The surface this nanobody covers is in two parts: an extended stretch near the target's N-terminus, which includes a short strand, and the helices beside it. The target is the UPF0223 protein NtB2_00910, from Bacillota.

Here is the target sequence: MKEHYSYPLDLSWTTDEMSTVVSFFNQVEKFYEDRVQKADFLDSYRAFKTVVPSKMQEKQLGREFESASGYSLYRAVQEVTKSERASVQFSK

And here is the starting nanobody: AVQLQASGGGFVQPGGSLRLSCAASGFIDGLQVMGWFRQAPGKEREFVSYIYISDGSTYYEDSVKGRFTISRDNSKNTVYLQMNSLRAEDTATYYCAAVVEDRARNLAILYWGQGTQVTVSS

In silico complex, binder last:
Amino acid sequence: MKEHYSYPLDLSWTTDEMSTVVSFFNQVEKFYEDRVQKADFLDSYRAFKTVVPSKMQEKQLGREFESASGYSLYRAVQEVTKSERASVQFSK
Amino acid sequence: AVQLQASGGGFVQPGGSLRLSCAASGFIDGLQVMGWFRQAPGKEREFVSYIYISDGSTYYEDSVKGRFTISRDNSKNTVYLQMNSLRAEDTATYYCAAVVEDRARNLAILYWGQGTQVTVSS
Repeated sequence: MKEHYSYPLDLSWTTDEMSTVVSFFNQVEKFYEDRVQKADFLDSYRAFKTVVPSKMQEKQLGREFESASGYSLYRAVQEVTKSERASVQFSK
Repeated sequence: AVQLQASGGGFVQPGGSLRLSCAASGFIDGLQVMGWFRQAPGKEREFVSYIYISDGSTYYEDSVKGRFTISRDNSKNTVYLQMNSLRAEDTATYYCAAVVEDRARNLAILYWGQGTQVTVSS
């Protein structure tokens, strides 16, 4: 059975903001464990950045998420952004 | 660490009903919210419903309003999702979620349970 990792959140977020961030974290997991559509992933990242515009907060959330999951947000964004493919997955 | 144990999924015909349950255990001091998300094959995980533990306030995604009801037991560490008038589009893996405040880190942590499958088919 697939292990599910905890997600760091901020209690000051509205329901919509929380859902946006959860959606992005789910896209990152999917990138590492399966595959994502580049457009969908980048759309979710842009929405995430509207909720978390601070680079410092983004890095903190990324550290907490990576501590829980082993998955780097930074690497996922970099690899999906530079890929020329419509469907992208993590490759070693 | 927080453990979530979900149950109650199954196979049901359209128009039928199911009741999901989810019990939280472990370090649940600071438990604020419990609720449900769902994920159909090939789709993103989507919010379904949640309940605030302190005051029992409830929230529902628009497509389930009037059909699904979230509630909690007296201990406030177990929640239920009563799903009525089920439709084929409700077919998904349902994930219990719990949000626990981590005051030491000044943030909240969302924990996921293992999914339970709900299949609505004629």

Residues are numbered sequentially along each chain, not by an antibody scheme. All structures are computed, and each change in binding reflects how a prediction model rates that variant's interface, so nothing here is measured.

At the start, the binder's CDR3 loop lies along the target strand, Y7 to L9, and also reaches target E64. The binder's framework joins in, with F37 against target V22 and W112 against target H4, Y7 and V22. Each round mutates the best binder so far, which we call the working design, and mutations carry forward only when a variant comes out ahead.

## Round 1: R105K + L107N

We begin with R105K + L107N, which comes out behind in the prediction. Both original residues meet target E64, R105 through a salt bridge and L107 through packing. Lysine keeps the charge, while asparagine makes a hydrophobic position polar. The variant has no reliable pose, so its contacts are unknown.

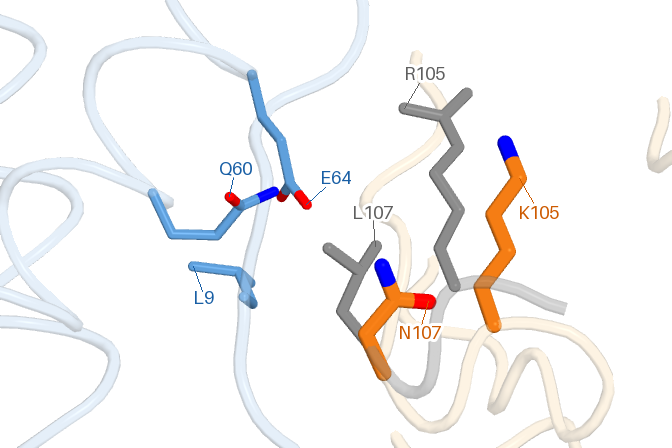
L107N and R105K near target L9, Q60 and E64, with old side chains gray, new ones orange and target residues blue. Dashes in these pictures mark polar contacts in a single prediction; a bond that most other predictions lack is treated as absent in the text.

## Round 2: A108M + L110T

With A108M + L110T, the nanobody is predicted to bind far more weakly. Binder A108 and L110 make backbone hydrogen bonds to target L9 and Y7, respectively, and both rest against L9. The variant cannot be placed confidently, but added bulk at 108 or a shorter, β-branched residue at 110 could disturb that pairing.

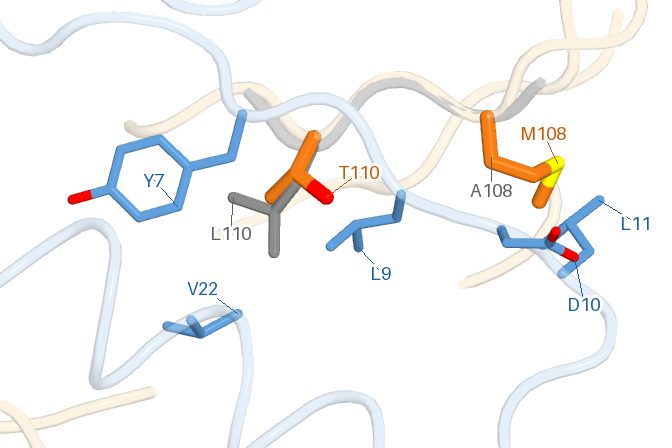
A108M + L110T laid onto the earlier design's pose, with target Y7, L9, L11 and V22.

## Round 3: Y111T

The predicted effect of Y111T is negative. The binder's tyrosine lies against target S6. Threonine keeps a hydroxyl but gives up the broad ring, so lost packing surface is a reasonable guess, though there is no dependable pose to check it against.

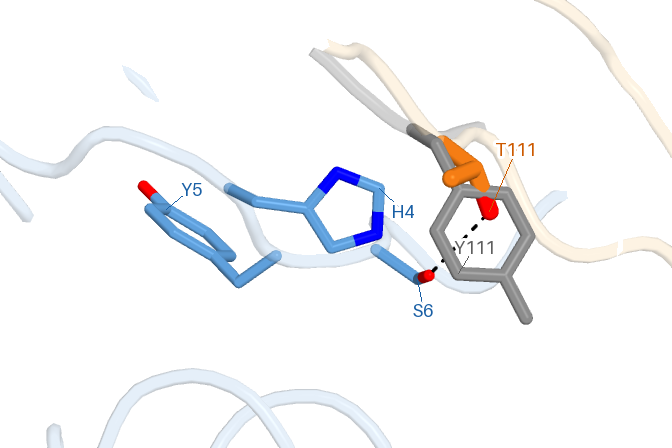
Y111T beside target H4, Y5 and S6.

## Round 4: V99Y + R105D

Next comes V99Y + R105D, which falls far behind in the prediction. Its placement is uncertain, and there are two suspects. Tyrosine may be too large where binder V99 touches target L9, and aspartate replaces the salt-bridge partner of target E64 with another negative charge.

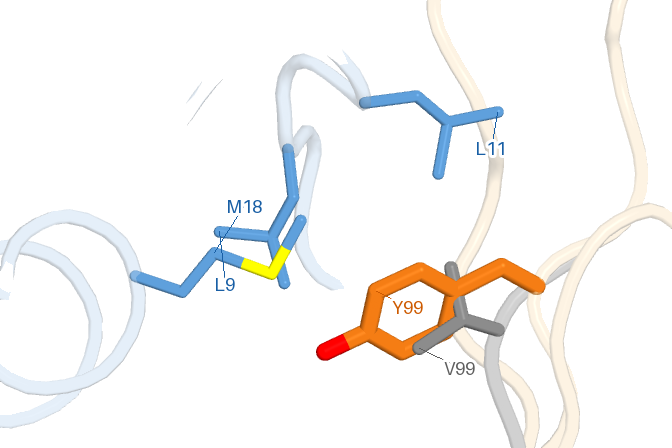
V99Y with target L9, L11 and M18.

## Round 5: I109V

I109V is predicted to bind more weakly. Binder I109 sits against the ring of target P8, and valine is one carbon shorter. The new contacts are unresolved, but the shorter side chain may cover the proline less well.

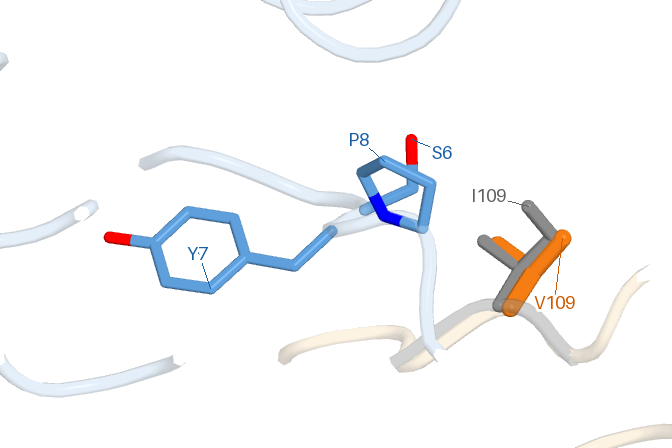
I109V alongside target S6, Y7 and P8.

## Round 6: L107H + Y111L

For L107H + Y111L, the predicted effect is negative. A polar ring replaces the leucine touching target E64, and the aromatic ring over target S6 disappears, as it does in round 3. No clear binding geometry emerges, and either mutation could contribute.

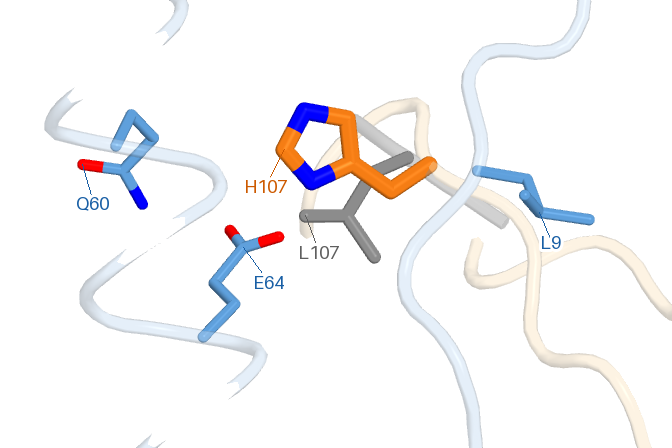
L107H near target L9, Q60 and E64.

## Round 7: S57R + A104E

The pair S57R + A104E comes out behind in the prediction. Both mutations add charge at binder positions with no consistent target contact, and the variant has no trustworthy pose. The contacts do not explain this result.

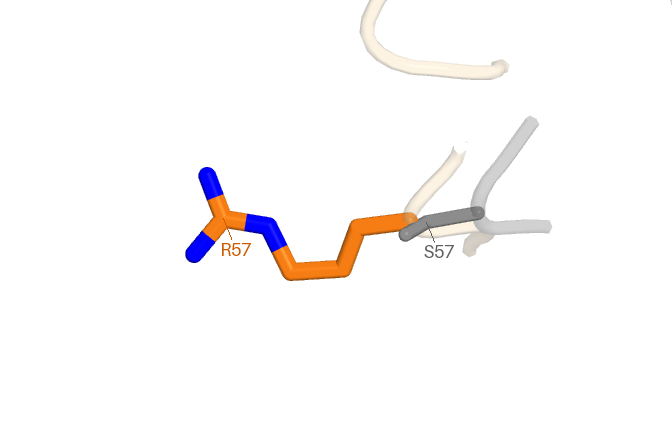
S57R, with no target residue close enough to draw.

## Round 8: L110I

L110I gives a variant predicted to bind more weakly. Binder L110 hydrogen-bonds through its backbone to target Y7 and leans on target L9. Isoleucine is the same size but branches nearer the backbone. Although its placement is uncertain, the result suggests that shape matters here as well as hydrophobicity.

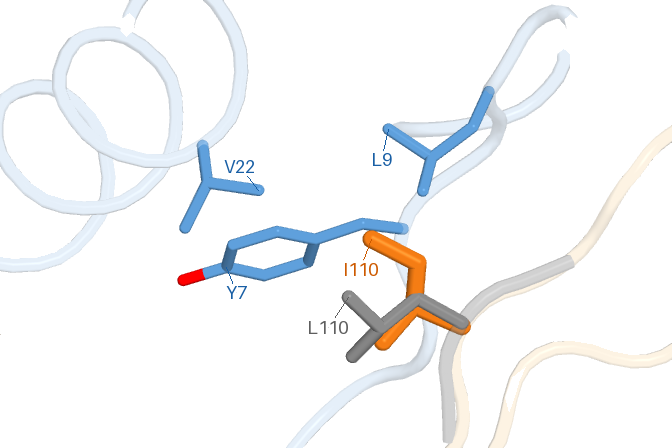
L110I superimposed on the earlier design's pose, with target Y7, L9 and V22.

## Round 9: L110V

At the same position, L110V has a negative predicted effect, again without a reliable pose. Valine is β-branched, like threonine and isoleucine. All three results fit the idea that leucine, which branches farther out, is better shaped to meet target L9.

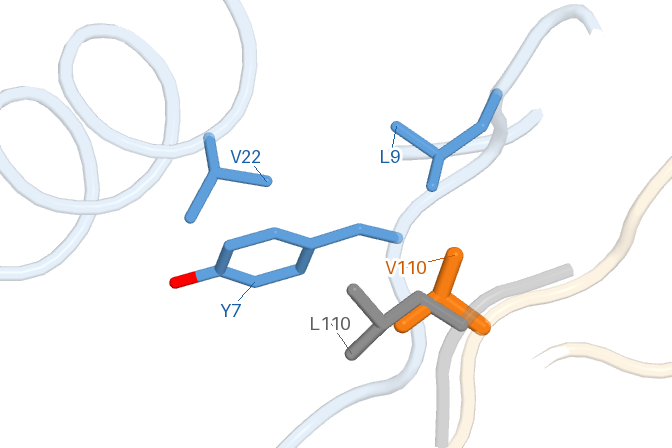
L110V laid onto the earlier design's pose, near target Y7, L9 and V22.

## Round 10: S54R + A108L

S54R + A108L lands behind in the prediction. Binder S54 has no regular partner on the target, whereas A108 nestles against target L9 and L11. Crowding by leucine is plausible, but the complex is uncertain and we cannot rule out the arginine.

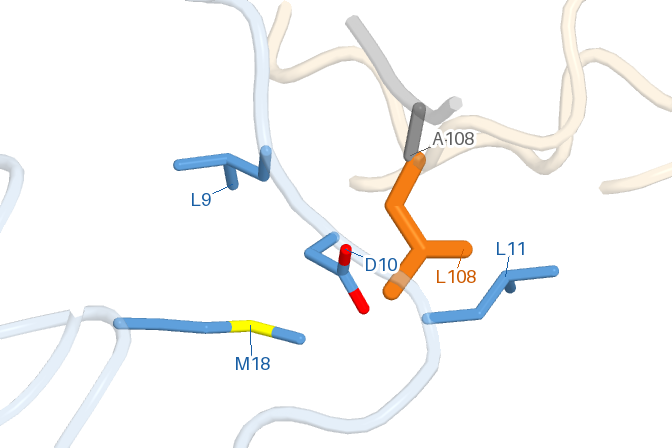
A108L among target L9, D10, L11 and M18.

## Round 11: V99I + Y111F

With V99I + Y111F, the nanobody is predicted to bind more tightly, and this becomes the working design. The partners stay the same: binder I99 touches target L9, and F111 touches target S6. Isoleucine's extra carbon may fill hydrophobic space better, while phenylalanine keeps the ring and sheds the hydroxyl. Because the mutations arrive together, we cannot credit either alone.

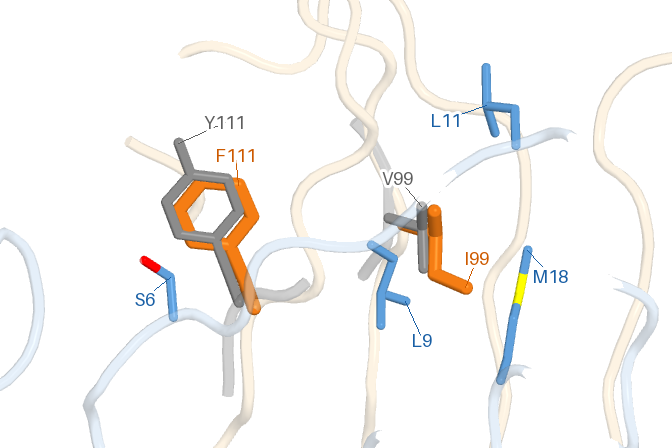
V99I + Y111F with target S6, L9, L11 and M18.

## Round 12: L107F + A108G

L107F + A108G comes out behind the new working design in the prediction. Binder F107 keeps the contact with target E64 and adds one with P8, but binder I109 loses its own contact with that proline. G108 retains the backbone hydrogen bond to target L9, while alanine's packing against L9 and L11 disappears. The added contact apparently does not make up for the losses.

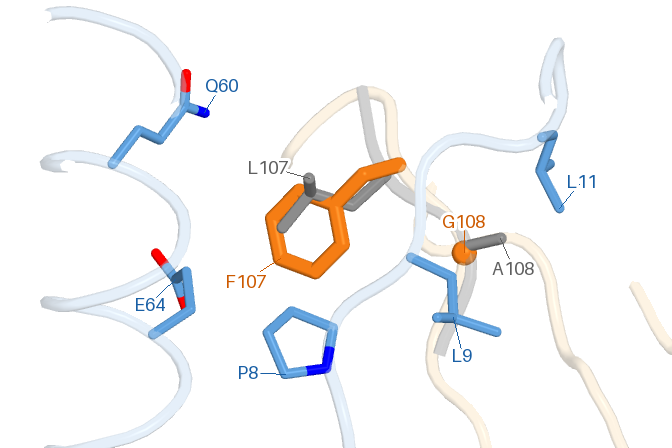
L107F + A108G near target P8, L9, L11 and E64.

## Round 13: A108I + I109V

The predicted effect of A108I + I109V is strongly negative, and the binder's placement becomes uncertain. Isoleucine may crowd target L9 and L11, where alanine fits. Valine shortens the side chain facing target P8, a change already unfavorable by itself in round 5.

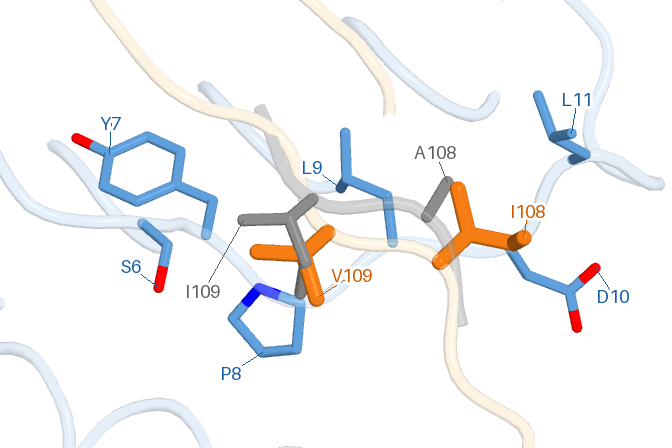
A108I + I109V along target residues S6 to L11.

## Round 14: L107V

L107V is predicted to bind much more weakly. This time position 107 changes alone. We have no firm pose, but the shorter, β-branched valine may fail to reproduce leucine's packing against target E64.

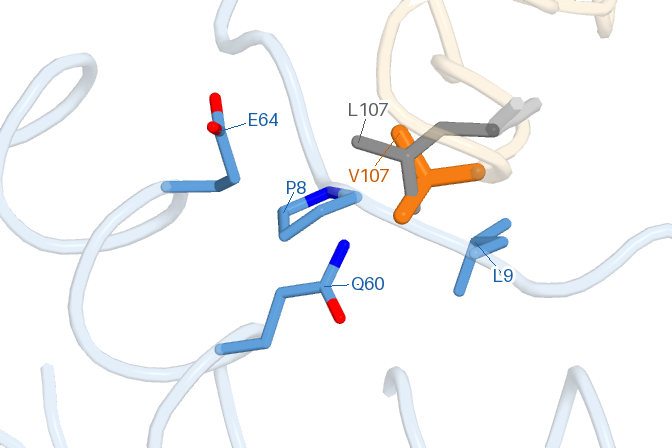
L107V with target P8, L9, Q60 and E64.

## Round 15: S57R

S57R by itself leaves predicted binding essentially unchanged, and it is not carried forward. Neither serine nor arginine makes a lasting target contact. That points toward A104E as the liability in round 7, although the working design has changed since then.

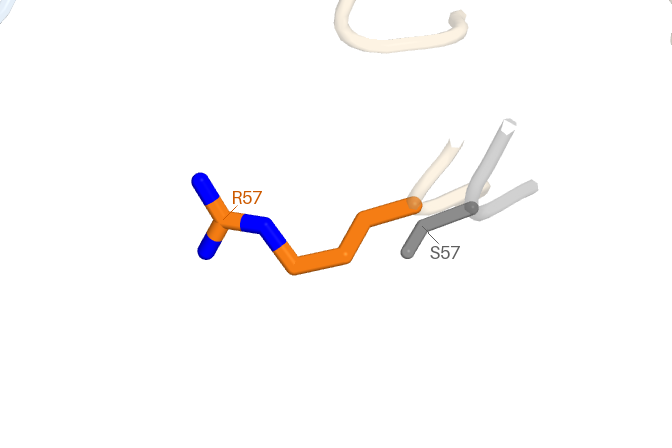
S57R, without any target residue near enough to show.

## Round 16: L107R

L107R puts the variant far behind in the prediction. Arginine could in principle pair with target E64, but no convincing complex emerges. Binder R105 already serves that charge in the working design, and leucine may suit the nonpolar stem of the glutamate better.

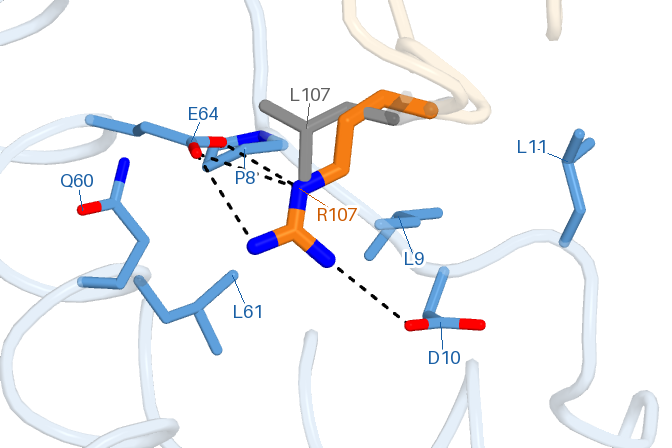
L107R amid target residues including P8, L9, Q60, L61 and E64.

## Round 17: V33I

V33I, in CDR1, comes out ahead in the prediction and joins the working design. Valine has no consistent target contact, whereas isoleucine reaches target M18, a plausible hydrophobic gain. Elsewhere, two contacts seen at the start return: binder Q32 with target L11, and binder Q114 with target M1. Binder E44 also comes close to target D40, a potentially repulsive pairing.

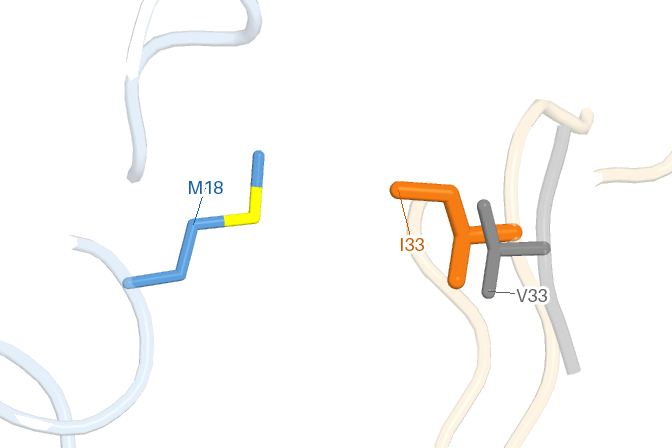
V33I next to target M18.

## Round 18: A108Y

For A108Y, the predicted effect is strongly negative. A large ring replaces the methyl group tucked against target L9 and L11. The pose is unreliable, but crowding would fit the earlier variants carrying methionine, leucine or isoleucine here.

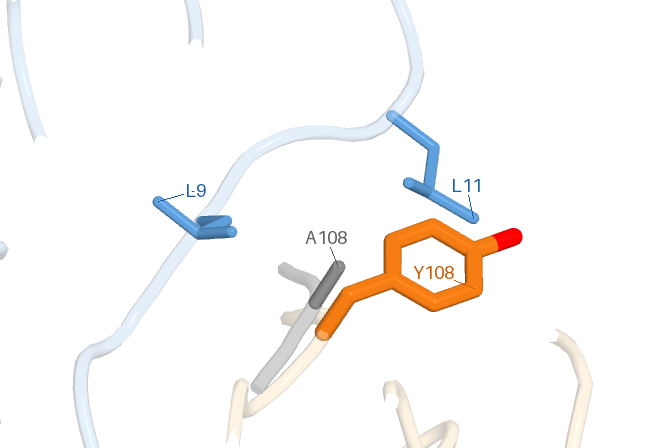
A108Y beside target L9 and L11.

## What this target asks of a binder

The best design overall carries V33I + V99I + Y111F. It comes out far ahead of the start in the prediction, and its interface is modelled with moderate confidence.

Its sequence is: AVQLQASGGGFVQPGGSLRLSCAASGFIDGLQIMGWFRQAPGKEREFVSYIYISDGSTYYEDSVKGRFTISRDNSKNTVYLQMNSLRAEDTATYYCAAIVEDRARNLAILFWGQGTQVTVSS

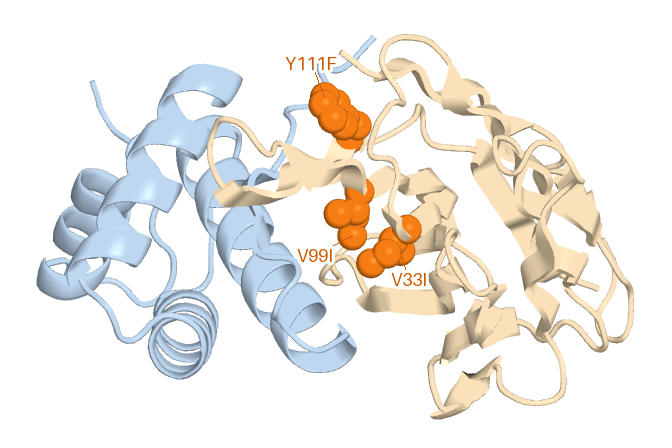
The whole final complex, with the target pale blue, the binder pale orange and side chains that differ from the start as orange spheres.

The predictions favor a CDR3 that pairs with the target strand through the backbones of binder positions 108 and 110. Alanine fares best at 108 and leucine at 110. Around them, the preferred binder has leucine at 107 against target E64, isoleucine at 109 against P8, and isoleucine at 33 reaching M18. Isoleucine at 99, on target L9, and phenylalanine at 111, on target S6, are supported as a pair.

Binder R105 keeps its salt bridge to target E64, though it is never mutated alone. Framework residues F37, E44 and W112 also contact the target in the model, but their preferences are untested.

The predictions argue against bulk at 108, and probably glycine too, against β-branching at 110, shortening 109, losing the ring at 111, or replacing leucine at 107, even with a charge opposite to its neighbor's. What they favor is a closely fitted, mostly hydrophobic surface around an undisturbed strand pairing.